The site on this LysR family transcriptional regulator poses a mixed chemical problem. Its helices present an aromatic ring and a proline among polar and charged side chains, while a neighbouring stretch of strand and loop offers arginines and exposed backbone. A binder must cover the nonpolar patches while finding partners for the polar groups it buries.

Target sequence: MDIHTLSVFIEVARSGSFSRAAENLYLTQPAVSKRIAALESELSAPLFNRIGRNISLTEAGEILLPKALQMIADADEMQRAVTVSQTISAASC

Starting design, a helical minibinder of 91 residues: MSKEEAEKFKKEIMNSFFDIGINFMYAIGMSGEEAADILEEPLNKLKEMSDEEMIKAILDFFENILPEEVAKKAVKIFLEDLEEIYKKFLQ

Backbone model:
Amino acid sequence: MDIHTLSVFIEVARSGSFSRAAENLYLTQPAVSKRIAALESELSAPLFNRIGRNISLTEAGEILLPKALQMIADADEMQRAVTVSQTISAASC
Amino acid sequence: MSKEEAEKFKKEIMNSFFDIGINFMYAIGMSGEEAADILEEPLNKLKEMSDEEMIKAILDFFENILPEEVAKKAVKIFLEDLEEIYKKFLQ
Repeated sequence: MDIHTLSVFIEVARSGSFSRAAENLYLTQPAVSKRIAALESELSAPLFNRIGRNISLTEAGEILLPKALQMIADADEMQRAVTVSQTISAASC
Repeated sequence: MSKEEAEKFKKEIMNSFFDIGINFMYAIGMSGEEAADILEEPLNKLKEMSDEEMIKAILDFFENILPEEVAKKAVKIFLEDLEEIYKKFLQ
């Protein structure tokens, strides 16, 4: 499970469509579906209810979404913290 | 219809095909990965077809891949989507 796959999961949940998520992420539709399938396999749980053409989050998907958003936010903060540290060090020179 | 609108029209039909296909193949017990693999080749071939050829190929695909009762549901939803797409672009 990596940040890239969590980003795909977030986009499918947000857009409500594998096709729409693929458009927004500049990925192919099969690539989006395969990444979601891999995540579901790793977690041993379906993340989406798939009824006709509609999708919605399962209980597992609803648990995952806020945690995935927090992991993305934490990854961004870690990068910013390192960048700020380097800027402060350069300025003391 | 402009070239941009014609491309968008075709894209809407292909999106309907994929979203319906992936959901119904999952509903009959396929893994998401297996369903995506099966849909990849048809999706690529549809890009090169005329609109009429594409619609016929989609209907044939659903009837060949899905059990009869499931195929009827998928076809019904696809035709409903197609009607809405036609209203949007060709009214």

All structures and binding outcomes here are computed, not measured. Each variant makes one substitution in the binder and is compared with the working design, the best so far, which changes only when a substitution is carried forward.

## Variant 1: Asp37

Is the aspartate 37 to lysine variant a stronger binder?

Prediction: No, it is weaker. Asp37, on helix 2, forms a salt bridge with target Lys34. The variant has no reliable pose, but placing two positive charges together plausibly turns attraction into repulsion.

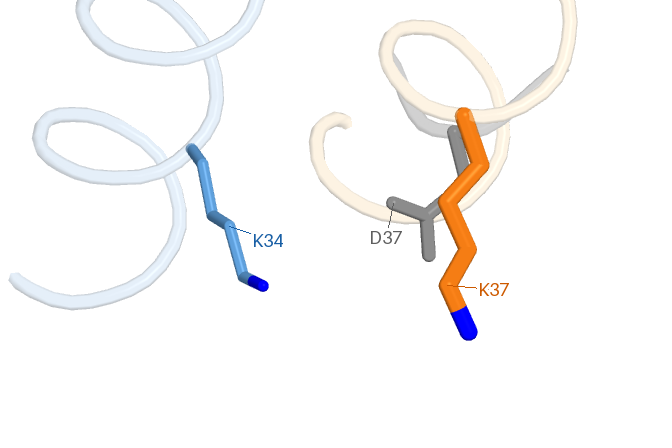
Aspartate 37 to lysine beside target Lys34, with the old side chain gray, the new one orange and target residues blue. The close-ups each come from a single predicted structure, whose polar contacts are dashed; some don't hold up in repeat predictions, and the text doesn't count them.

## Variant 2: Asn23

Does asparagine 23 to histidine make a better or a worse binder?

Prediction: A far worse binder. From helix 1, Asn23 packs against target Arg50 and Gly52 and hydrogen bonds to the backbone of Gly52, Arg53 and Asn54. Histidine yields no dependable complex, probably because its ring cannot reproduce the small amide's bonding geometry.

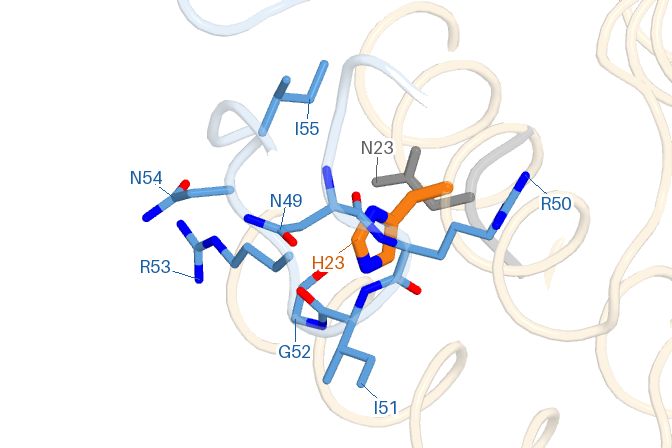
Asparagine 23 to histidine, with target Asn49 through Ile55.

## Variant 3: Phe18

Does phenylalanine 18 to alanine compromise binding?

Prediction: Yes, severely. The binder's Phe18, on helix 1, rests against the target's Phe18, Gln29 and Pro30. Alanine leaves the pose uncertain, and its methyl group is presumably too small to cover this patch.

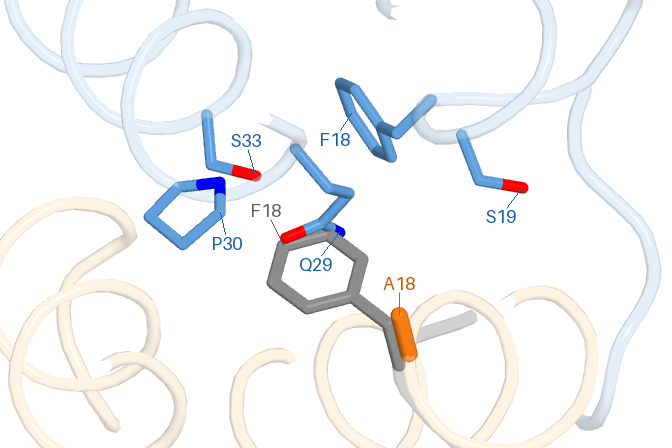
Phenylalanine 18 to alanine, with target Phe18, Ser19, Gln29, Pro30 and Ser33.

## Variant 4: Tyr26

Does tyrosine 26 to phenylalanine bring stronger binding?

Prediction: No, binding weakens. Either ring packs against target Arg50 from helix 1, but binder Asn23 loses its hydrogen bond to the backbone of target Asn54. That may contribute, though the contacts do not show how removing a hydroxyl causes it.

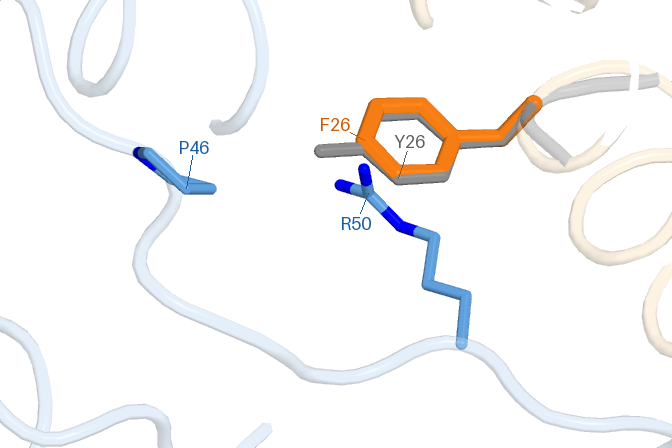
Tyrosine 26 to phenylalanine, with target Pro46 and Arg50.

## Variant 5: Phe18

Is the phenylalanine 18 to isoleucine variant at least as good as the working design?

Prediction: No, it falls far short. No trustworthy pose emerges. Hydrophobicity alone seems insufficient: a branched side chain probably cannot replace a flat ring against target Phe18, Gln29 and Pro30.

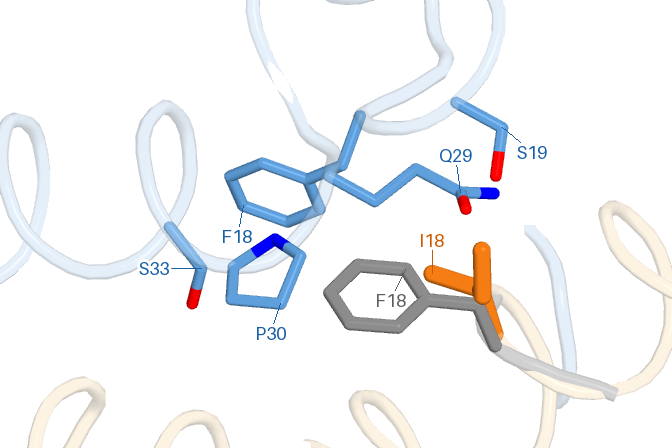
Phenylalanine 18 to isoleucine, overlaid on the earlier pose, with target Phe18, Ser19, Gln29, Pro30 and Ser33.

## Variant 6: Leu43

How does leucine 43 to glutamine affect the favourability of binding?

Prediction: It drops sharply. Leu43, on helix 2, lies against target Gln29 and Pro30. With glutamine the binder finds no settled placement, perhaps because a proline ring offers the amide no hydrogen bond in return for burial.

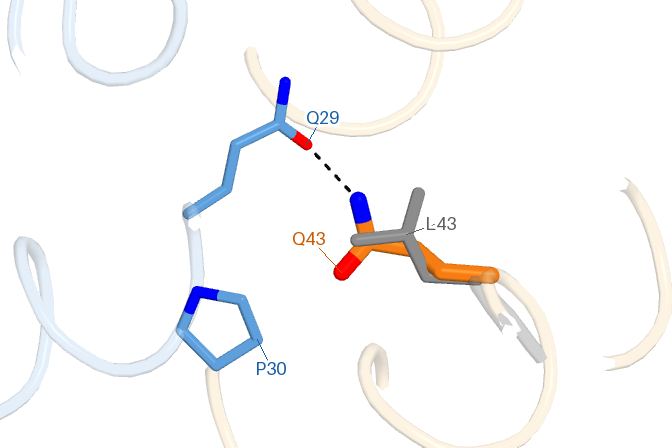
Leucine 43 to glutamine, with target Gln29 and Pro30.

## Variant 7: Ile22

Is the isoleucine 22 to proline variant a stronger binder?

Prediction: No, it is much weaker. Ile22 touches target Phe18 and Ser33, and its replacement leaves the pose unresolved. Proline lacks a backbone NH and likely distorts helix 1, which carries much of the interface.

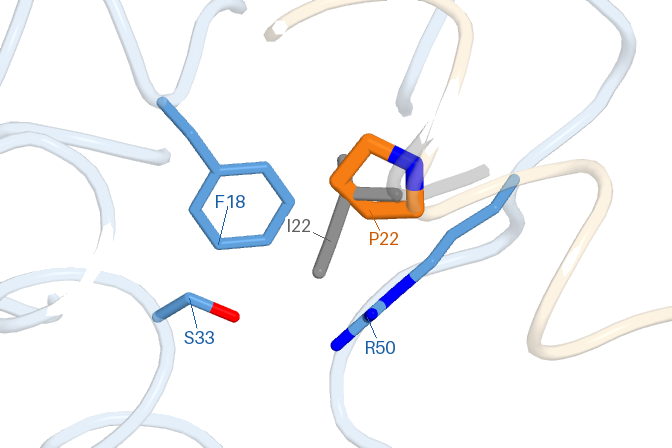
Isoleucine 22 to proline, overlaid on the earlier pose, with target Phe18, Ser33 and Arg50.

## Variant 8: Glu40

Does glutamate 40 to proline improve or worsen the binder?

Prediction: It worsens it greatly. Binder Glu40 packs against target Pro30 and forms a salt bridge with Lys34. Proline, which gives no reliable pose, removes the charge and may also bend helix 2.

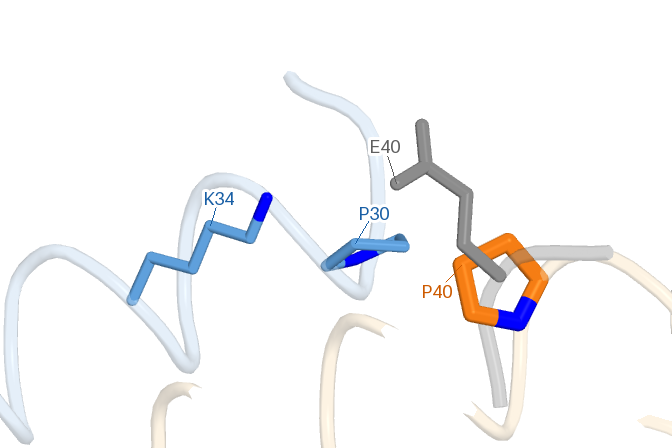
Glutamate 40 to proline, with target Pro30 and Lys34.

## Variant 9: Glu40

Does glutamate 40 to leucine compromise binding?

Prediction: Yes, badly. The pose is again uncertain. Leucine suits helices, so backbone distortion is an unlikely explanation. Both replacements remove the carboxylate near target Lys34, suggesting that charge or polarity matters here.

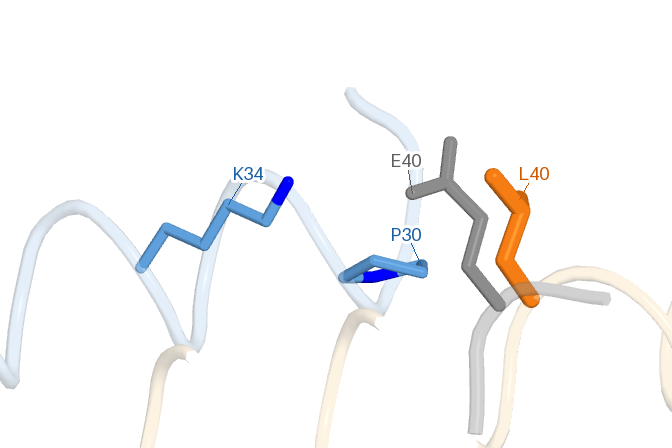
Glutamate 40 to leucine, with target Pro30 and Lys34.

## Variant 10: Phe18

Does phenylalanine 18 to tyrosine bring stronger binding?

Prediction: Yes, stronger binding results. The ring still packs against target Gln29 and Pro30, and tyrosine adds hydrogen bonds to Ser33 and the Gln29 backbone. These apparently outweigh the packing lost here against target Phe18 and between binder Asn23 and target Gly52. Tyr18 is carried forward.

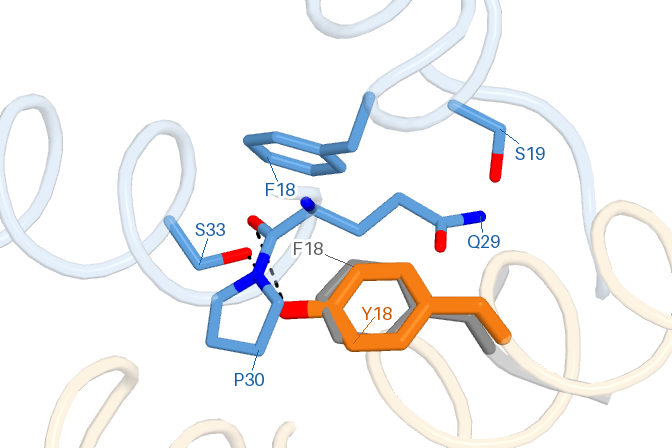
Phenylalanine 18 to tyrosine, with target Phe18, Ser19, Gln29, Pro30 and Ser33.

## Variant 11: Gly32

Is the glycine 32 to methionine variant at least as good as the working design?

Prediction: Yes, it roughly matches it. Gly32, on helix 2, only grazes the target, whereas methionine reaches target Phe18, Ser33 and Ile36. Binder Glu12 also pairs with target Arg20, and binder Asn23 regains target Gly52. Why these additions bring no clear benefit is unexplained, and glycine stays.

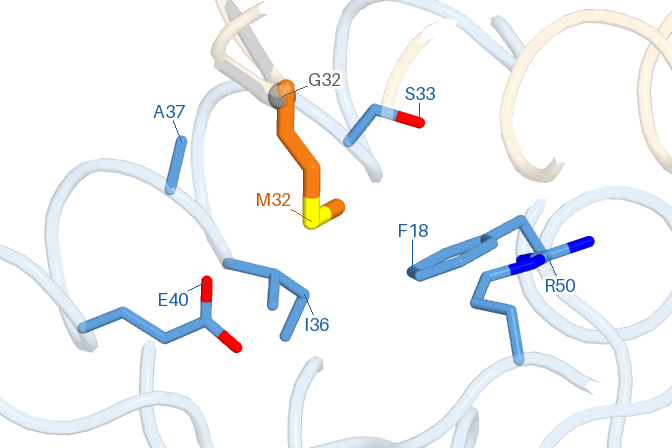
Glycine 32 to methionine, with target Phe18, Ser33, Ile36, Ala37, Glu40 and Arg50.

## Variant 12: Ile22

How does isoleucine 22 to phenylalanine affect the favourability of binding?

Prediction: It goes down. Isoleucine now touches only target Phe18; phenylalanine adds Ser33 and Arg50, while binder Ile20 and Asn23 gain packing against target Arg53 and Gly52. The contacts do not account for the decline, though the larger ring may fit awkwardly.

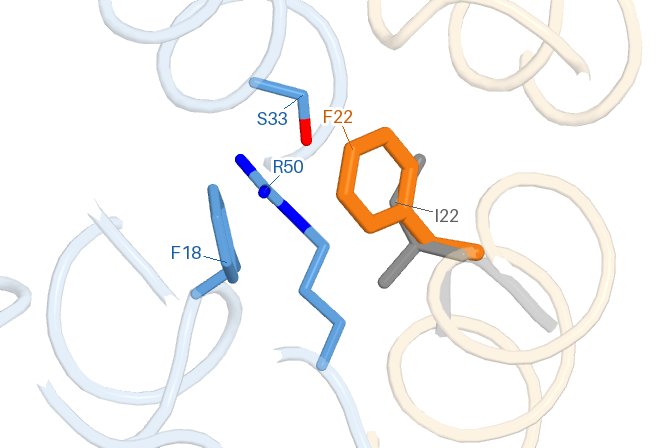
Isoleucine 22 to phenylalanine, with target Phe18, Ser33 and Arg50.

## Variant 13: Ala27

Is the alanine 27 to isoleucine variant a stronger binder?

Prediction: Yes, much stronger. Ala27, on helix 1, makes no consistent target contact. Isoleucine reaches target Arg50, plausibly covering the nonpolar stem of that long side chain. Binder Glu12 also gains a salt bridge with target Arg20, and binder Ile20 packs against target Arg53. Ile27 is carried forward.

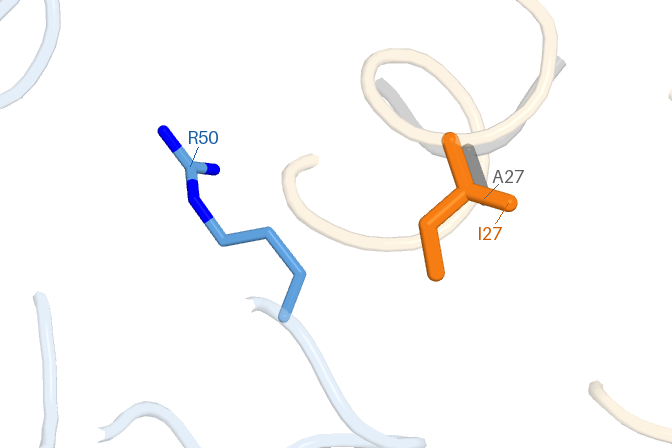
Alanine 27 to isoleucine, with target Arg50.

## Variant 14: Ile77

Does isoleucine 77 to leucine make a better or a worse binder?

Prediction: Neither; it stays comparable. Both isomers pack against target Gly52 and Arg53 from helix 4, and leucine adds a backbone hydrogen bond with Arg53. Binder Glu80 gains a salt bridge to target Arg53 as binder Glu12 loses its bridge to target Arg20. Either shape seems acceptable, and isoleucine stays.

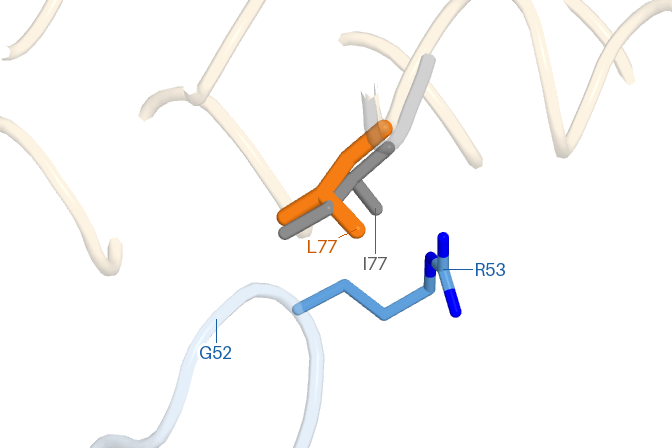
Isoleucine 77 to leucine, with target Gly52 and Arg53.

## Variant 15: Glu12

Does glutamate 12 to glutamine compromise binding?

Prediction: No, binding is essentially intact. Glutamine gives up the salt bridge from helix 1 to target Arg20 and makes no lasting contact. That bridge comes and goes among variants and probably contributes little. Glutamate stays.

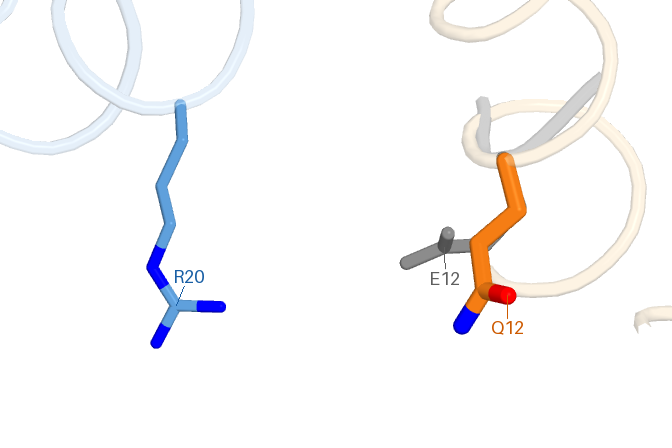
Glutamate 12 to glutamine, with target Arg20.

## Variant 16: Phe24

Does phenylalanine 24 to leucine bring stronger binding?

Prediction: No, binding weakens greatly. Phe24, on helix 1, lies against target Gly52, which leucine scarcely reaches. Binder Tyr18, Leu43 and Ile77 also lose packing against target Phe18, Pro30 and Gly52, respectively. Glycine leaves backbone exposed for a flat ring to cover, and this ring may help seat the whole binder.

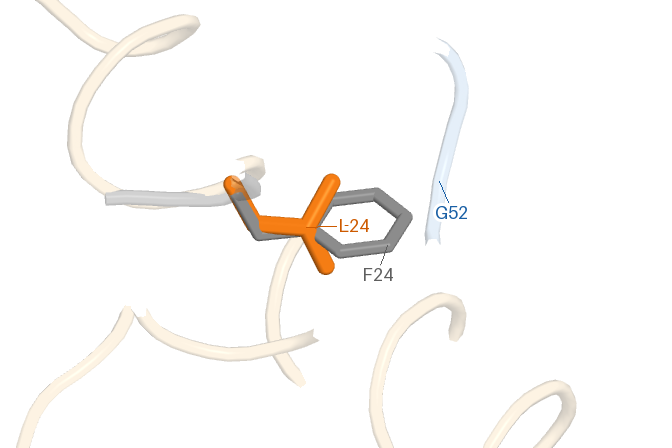
Phenylalanine 24 to leucine, with target Gly52.

## Variant 17: Asp19

Is the aspartate 19 to serine variant at least as good as the working design?

Prediction: No, it falls far short. From helix 1, Asp19 hydrogen bonds to target Ser17 and to both the side chain and backbone of target Ser19. The variant has no dependable pose; one short hydroxyl probably cannot serve all these partners.

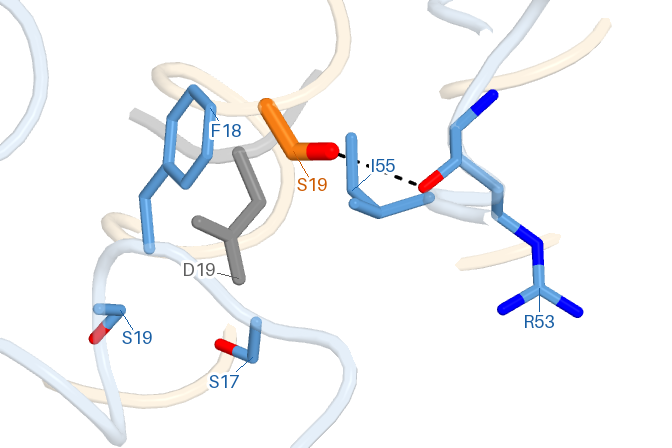
Aspartate 19 to serine, with target Ser17, Phe18, Ser19, Arg53 and Ile55.

## Variant 18: Tyr26

How does tyrosine 26 to valine affect the favourability of binding?

Prediction: It goes up. Valine packs against target Arg50 just as tyrosine does, so the contacts do not explain the gain. A compact side chain may suit the space beside binder Ile27, which is absent from the phenylalanine variant. Val26 is carried forward.

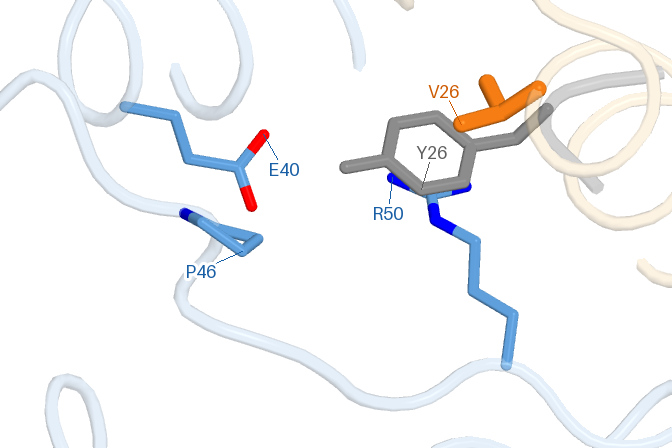
Tyrosine 26 to valine, with target Glu40, Pro46 and Arg50.

## What the target wants

The best design combines Tyr18, Val26 and Ile27. It is predicted to bind far better than the starting design, with a confidently modelled interface.

Final design: MSKEEAEKFKKEIMNSFYDIGINFMVIIGMSGEEAADILEEPLNKLKEMSDEEMIKAILDFFENILPEEVAKKAVKIFLEDLEEIYKKFLQ

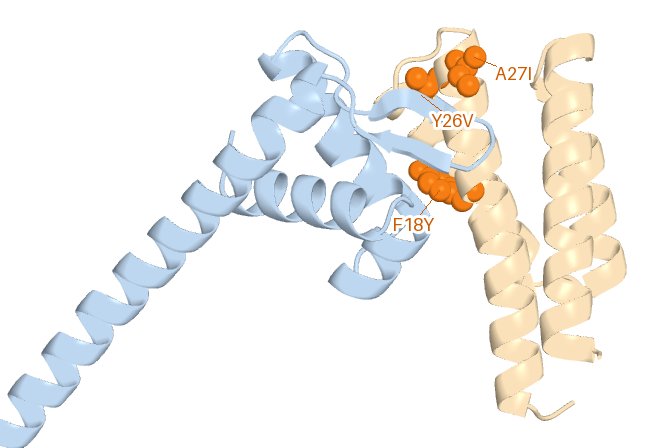
The final complex, with the target pale blue, the binder pale orange and the substituted side chains as orange spheres.

Against the target's helices, the predictions favor an aromatic ring at binder position 18, preferably tyrosine, whose hydroxyl finds partners. They also favor isoleucine at 22 and leucine at 43. Near target Lys34, they favor acids at 37 and 40, although the final model retains only the Asp37 salt bridge there.

Along the target's strands and loops, they favor Asp19 for the serines, Asn23 for the exposed backbone, Phe24 over Gly52, and branched nonpolar residues at 26 and 27 against Arg50. Positions 12, 32 and 77 tolerate the alternatives tried.

The predictions argue against proline within the interface helices, positive charge facing target Lys34, aliphatic replacements for the rings at 18 and 24, and extra bulk at 22 or 23. More contacts alone do not ensure better predicted binding.